# Tuning a nanobody against a Providencia fimbrial protein

The starting design is a 126-residue nanobody that sits with its CDR3 loop against a patch of strands and loops on a fimbrial protein from Providencia. All structures and outcomes here are computed rather than measured, with each effect coming from a comparison of predicted interfaces.

Target sequence: MTTKKILRIVLLSYFGLTINHAYSYDVLVNITGAVKASTCDLSSNQTKNINLGDIYLSSTGLGGSVGSTSPKADWSISLKCPSNIPVIFIPKGNSYSGQSSVLALDAVDGVATGVGIETEYSMDKNNWKALTLNVRNEIINSVKSEGDIHIFMRGYYKQINEKVTPGFANASMTIDIVYQ

Starting nanobody: QVQLQESGGGLVQAGGSLRLSCAASGGTSRIKLMAWFRQAPGKAREFAAGIALGNGRTDYEDSVKGRFTISRDNAKNTMYLQMNSLKPEDTAVYYCAADRRRPGAVLDDEPLYDYWGKGTQVTVSS

Numbering runs sequentially along each chain, without an antibody scheme. The binder's Val106 pairs backbone to backbone with target Asp74, and its Leu112 rests against target Asp74, Trp75 and Phe152. Binder Asp109, Asp114 and Arg102 form salt bridges with target Lys48, Lys125 and Asp74, respectively. Each variant is made from the best design so far, the parent sequence, and compared with it.

## 1. Leu112Phe

Q: Besides packing, binder Leu112 makes a backbone hydrogen bond to target Lys125. Is Leu112Phe tolerated without loss of predicted affinity?

A: No, predicted affinity drops sharply, and the parent sequence stays. No reliable binding pose emerges, perhaps because a rigid ring fits poorly in leucine's place.

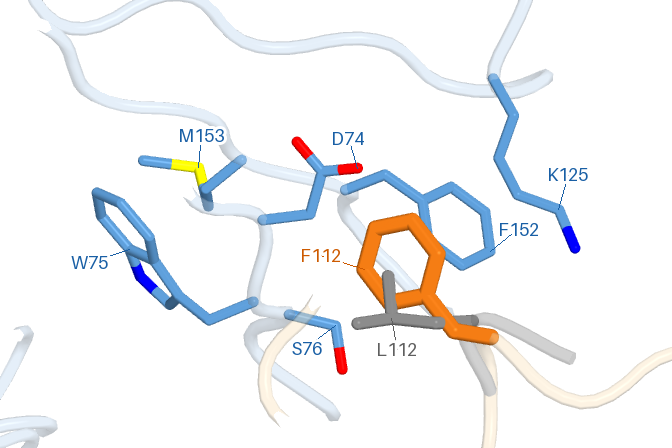
Leu112Phe, with the old side chain gray, the new one orange and target residues, including Asp74, Trp75 and Phe152, blue. These views use one predicted model apiece and draw its polar contacts as dashes; the text follows the consensus of the predictions, so the two can differ.

## 2. Ala105Leu/Val106Ile/Pro111Tyr

Q: Binder Ala105 touches target Asp74, Val106 meets target Asp74 and Trp75, and Pro111 contacts target Lys125, His150 and Phe152. If we make Ala105Leu/Val106Ile/Pro111Tyr, do we lose predicted affinity?

A: Yes, predicted affinity falls steeply, and the variant is dropped. Its placement is uncertain. Three larger side chains may crowd the loop, but none can be blamed individually.

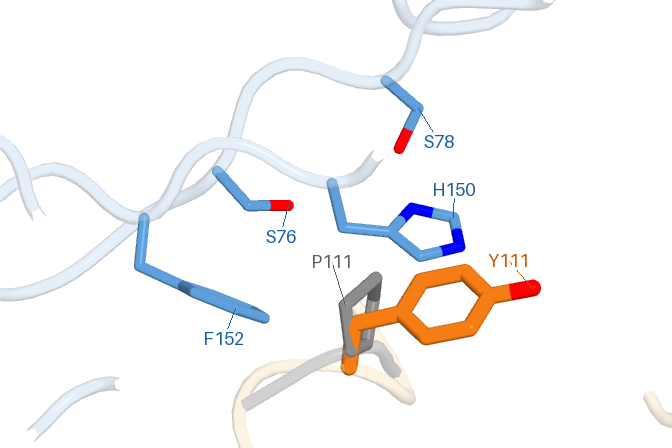
Pro111Tyr beside target Ser76, Ser78, His150 and Phe152.

## 3. Leu33Ile

Q: Binder Leu33, in CDR1, has no consistent contact with the target. Is predicted binding gained or reduced with Leu33Ile?

A: Gained, in the prediction, and this becomes the parent sequence. Ile33 has no consistent contact either, so direct interactions do not explain the gain.

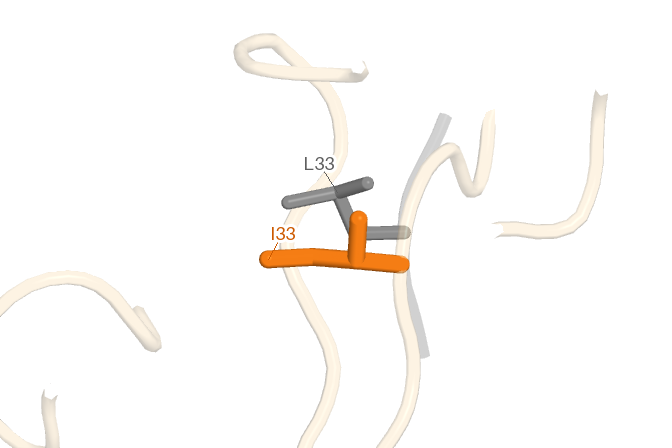
Leu33Ile, with no target residue near enough to draw.

## 4. Leu112Met

Q: Binder Leu112 still lies against target Asp74, Trp75 and Phe152. Does the Leu112Met variant show enhanced predicted affinity over the parent sequence?

A: No, modelled affinity is diminished, so leucine stays. Methionine touches the same three residues, while binder Arg102 regains its salt bridge to target Asp74 and bonds to the backbone of target Lys125. These contacts do not account for the loss, though a flexible, unbranched side chain may fit less snugly.

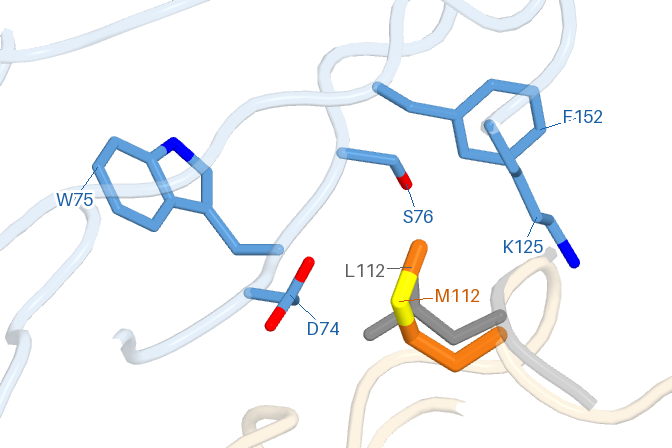
Leu112Met among target Asp74, Trp75, Lys125 and Phe152.

## 5. Asp114His

Q: Binder Asp114 forms a salt bridge with target Lys125. Does Asp114His confer improved recognition of the target in the model?

A: No, predicted recognition worsens greatly, and aspartate is kept. The variant finds no convincing pose. Histidine is mostly neutral, so losing the charge pair is a likely cause.

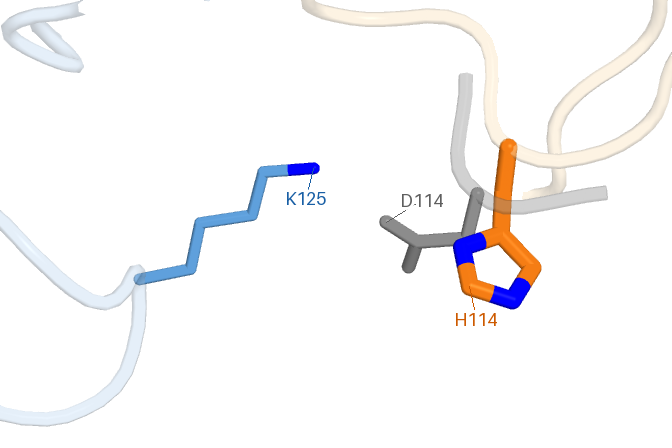
Asp114His next to target Lys125.

## 6. Ile31Leu

Q: Binder Ile31, in CDR1, makes no lasting contact with the target. Is Ile31Leu tolerated without loss of predicted affinity?

A: Yes, predicted affinity is about unchanged, but the mutation is not carried forward. Leu31 also lacks a lasting contact. Binder Arg102 picks up the same interactions as in variant 4, without evident benefit.

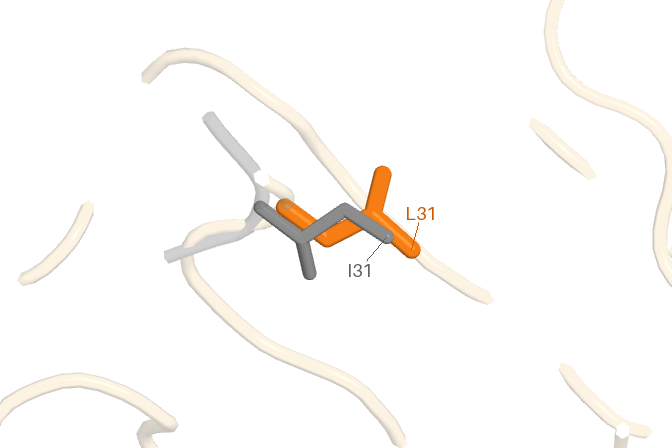
Ile31Leu, with no target residue within drawing range.

## 7. Asp109Phe/Leu112Met

Q: Binder Asp109 pairs with target Lys48, touches target Trp75 and hydrogen-bonds to target Ser76, while Leu112 meets target Asp74, Trp75 and Phe152. If we make Asp109Phe/Leu112Met, do we lose predicted affinity?

A: Yes, computed affinity falls a long way, and both mutations are discarded. No trustworthy pose remains. Leu112Met alone costs less, which suggests that removing the aspartate's polar bonds adds to the damage.

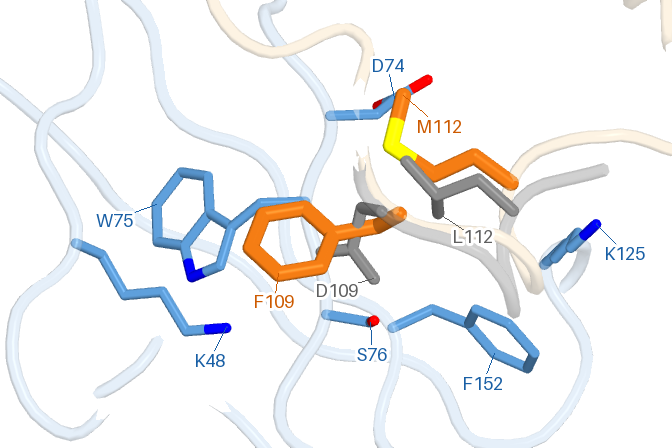
Asp109Phe/Leu112Met near target Lys48, Trp75, Ser76 and Phe152.

## 8. Gly104Asp/Ala105Ile

Q: Binder Gly104 shares a backbone hydrogen bond with target Asp74, which binder Ala105 only grazes. Is predicted binding gained or reduced with Gly104Asp/Ala105Ile?

A: Greatly reduced, in the prediction, so the parent sequence stands. The pose is unresolved. The loop may need glycine's flexibility, the new acid may repel target Asp74, or isoleucine may be too bulky.

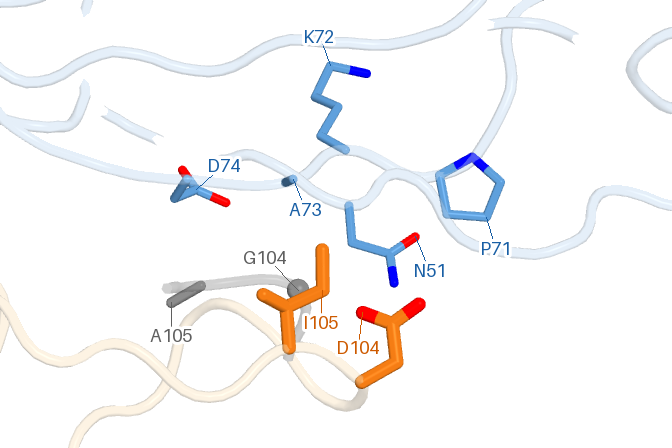
Gly104Asp/Ala105Ile, laid onto the parent's pose, near target Lys72, Ala73 and Asp74.

## 9. Gly104Trp/Ala105His/Asp114Glu

Q: Binder Gly104 and Ala105 sit by target Asp74, and binder Asp114 pairs with target Lys125. Does the Gly104Trp/Ala105His/Asp114Glu variant show enhanced predicted affinity over the parent sequence?

A: No, predicted affinity is severely diminished, and the variant is set aside without a dependable pose. Glutamate keeps the charge, making the two new rings plausible culprits, although its extra length could matter too.

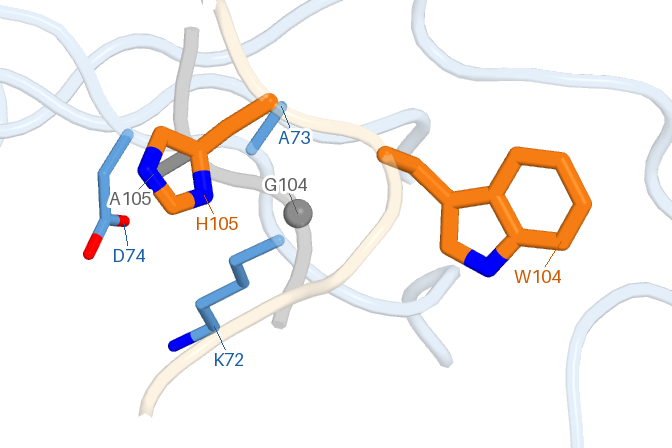
Gly104Trp/Ala105His beside target Lys72, Ala73 and Asp74.

## 10. Arg101Tyr/Val106Gln

Q: Binder Arg101 hydrogen-bonds to target Asn126, while Val106 bonds to the backbone of target Asp74 and touches target Trp75. Does Arg101Tyr/Val106Gln confer improved recognition in the model?

A: Yes, predicted recognition improves, and both mutations join the parent sequence. Tyr101 has no stable target contact. Gln106 keeps valine's interactions and also reaches target Ile50. Its longer reach may help, as may shedding positive charge near a lysine-rich surface, but the effects cannot be separated.

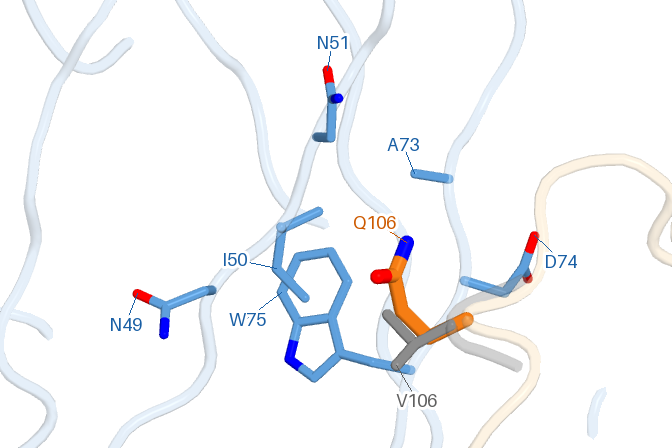
Val106Gln with target Asn49, Ile50, Asp74 and Trp75.

## 11. Leu112Phe

Q: In this parent sequence, binder Leu112 contacts target Asp74, Trp75 and Phe152, and its backbone bonds to target Lys125. Is Leu112Phe tolerated here without loss of predicted affinity?

A: No, much predicted affinity is again lost, and leucine remains. This time there is a pose: Phe112 keeps those contacts and also presses against target Lys125. Binder Asp99 pairs with that lysine and Tyr101 engages target Asp74, while binder Arg102 stops packing against both. The ring may force an unfavorable rearrangement of the loop.

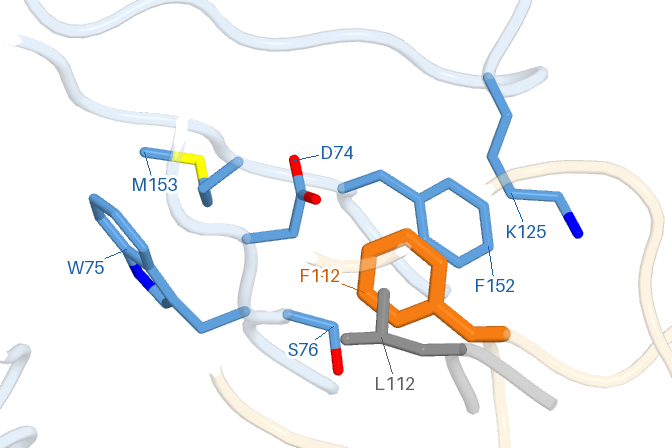
Leu112Phe amid target Asp74, Trp75, Lys125 and Phe152.

## 12. Leu112Arg

Q: Binder Leu112 lies against the aromatic target residues Trp75 and Phe152. If we make Leu112Arg, do we lose predicted affinity?

A: Yes, expected affinity plunges, and the mutation is rejected. The binder cannot be placed with confidence. Arginine probably suffers from bringing a long, charged side chain into a greasy spot near target Lys125.

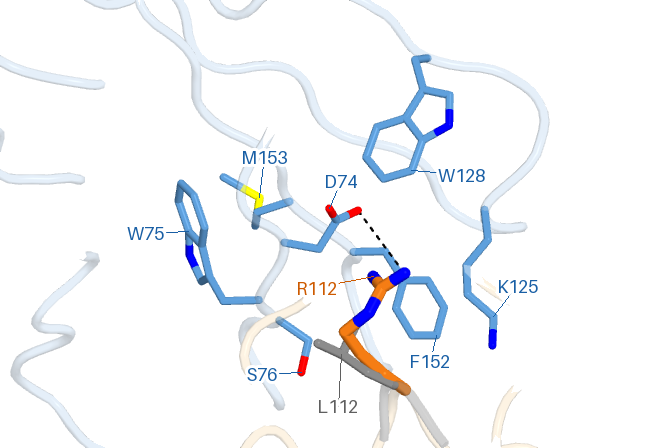
Leu112Arg near target Trp75, Lys125, Trp128 and Phe152.

## 13. Arg102Thr/Leu112Thr/Tyr113Asn

Q: Binder Arg102 leans on target Asp74 and Lys125, Leu112 covers target Trp75 and Phe152, and Tyr113 just brushes target Lys125. Is predicted binding gained or reduced with Arg102Thr/Leu112Thr/Tyr113Asn?

A: Predicted binding is heavily reduced, with no clear pose, and none of the mutations is kept. Small, polar threonine may be a poor substitute for Leu112, though the other changes could contribute.

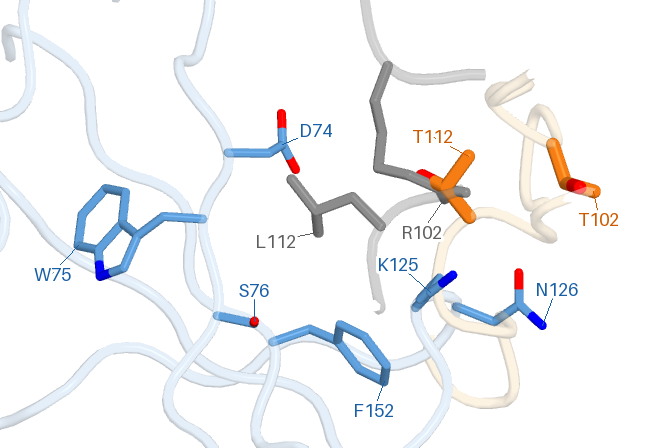
Arg102Thr/Leu112Thr, laid onto the parent's pose, with target Asp74, Trp75, Lys125 and Phe152.

## 14. Asp109Val

Q: Binder Asp109 forms a salt bridge with target Lys48 and hydrogen-bonds to both the side chain and backbone of target Ser76. Does the Asp109Val variant show enhanced predicted affinity over the parent sequence?

A: No, modelled affinity is greatly diminished, and aspartate stays. No credible pose appears, probably because valine's side chain can make none of those bonds. The same reasoning fits phenylalanine in variant 7.

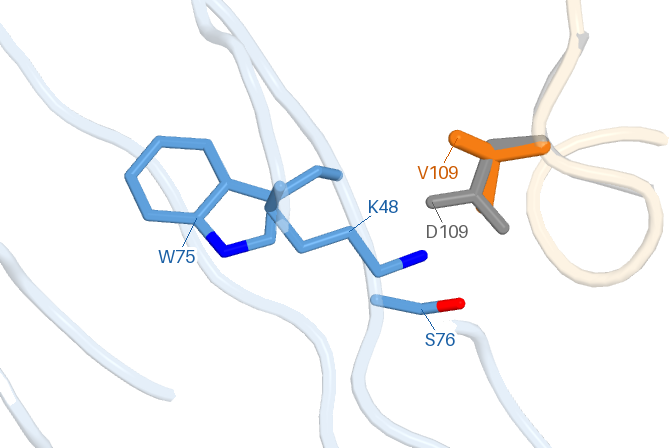
Asp109Val, laid onto the parent's pose, beside target Lys48, Trp75 and Ser76.

## 15. Arg100Gly/Tyr101Ala/Arg102Asp

Q: Binder Arg100 and Tyr101 lack consistent target contacts, while Arg102 touches target Asp74 and the like-charged Lys125. Does Arg100Gly/Tyr101Ala/Arg102Asp confer improved recognition in the model?

A: Yes, predicted recognition improves, and all three mutations are kept. Ala101 now touches target Asp74. Asp102 rests against target Lys72 and Asp74, bonding to the latter through its own backbone despite their shared charge. Binder Asp99 gains a salt bridge to target Lys125, and Ala105 settles against target Asp74.

In exchange, binder Gly104 and Pro111 lose their backbone bonds to the target, and Leu112 leaves target Phe152. A more negative loop may suit the nearby lysines, but no single mutation can take the credit.

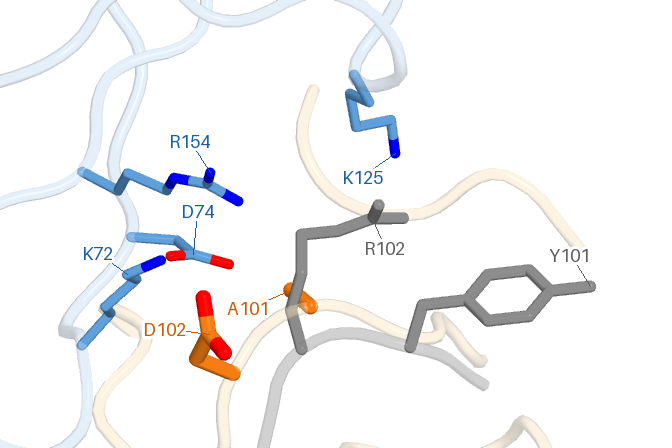
Tyr101Ala/Arg102Asp with target Lys72, Asp74, Lys125 and Arg154.

## What this target wants

The best design carries Leu33Ile/Arg100Gly/Arg101Ala/Arg102Asp/Val106Gln. It is predicted to bind far better than the starting nanobody, with a confidently modelled interface.

Final sequence: QVQLQESGGGLVQAGGSLRLSCAASGGTSRIKIMAWFRQAPGKAREFAAGIALGNGRTDYEDSVKGRFTISRDNAKNTMYLQMNSLKPEDTAVYYCAADGADPGAQLDDEPLYDYWGKGTQVTVSS

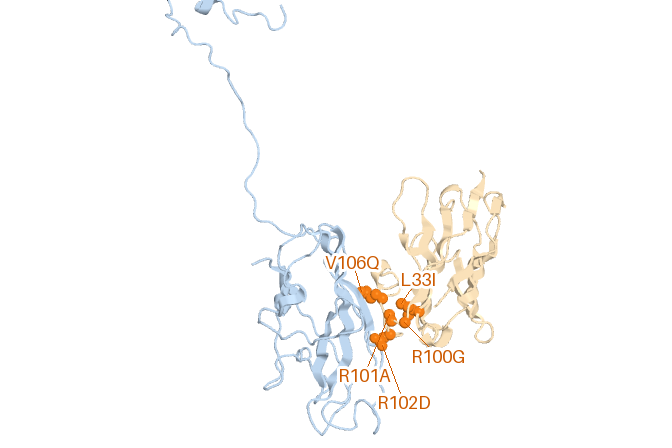
The whole final complex, with the target pale blue, the binder pale orange and side chains that differ from the start as orange spheres.

The predictions favor an acidic CDR3 around a well-fitted hydrophobic residue. Binder Asp109 serves target Lys48 and Ser76, while binder Asp99 and Asp114 pair with target Lys125. At binder position 112, against target Asp74 and Trp75, leucine beats every replacement tried.

Evidence from combined mutations is less direct. It favors small residues at binder positions 104 and 105, no arginines at 100 to 102, and Pro111 against target His150. It also favors binder Gln106, which keeps the backbone pairing with target Asp74 while reaching target Ile50 and the backbone of Asn49. Binder Ile33 helps for reasons the contacts do not reveal.

The predictions argue against removing the acids at binder positions 109 and 114, adding bulk at 104 and 105, or trading Leu112 for an aromatic, charged or more flexible side chain.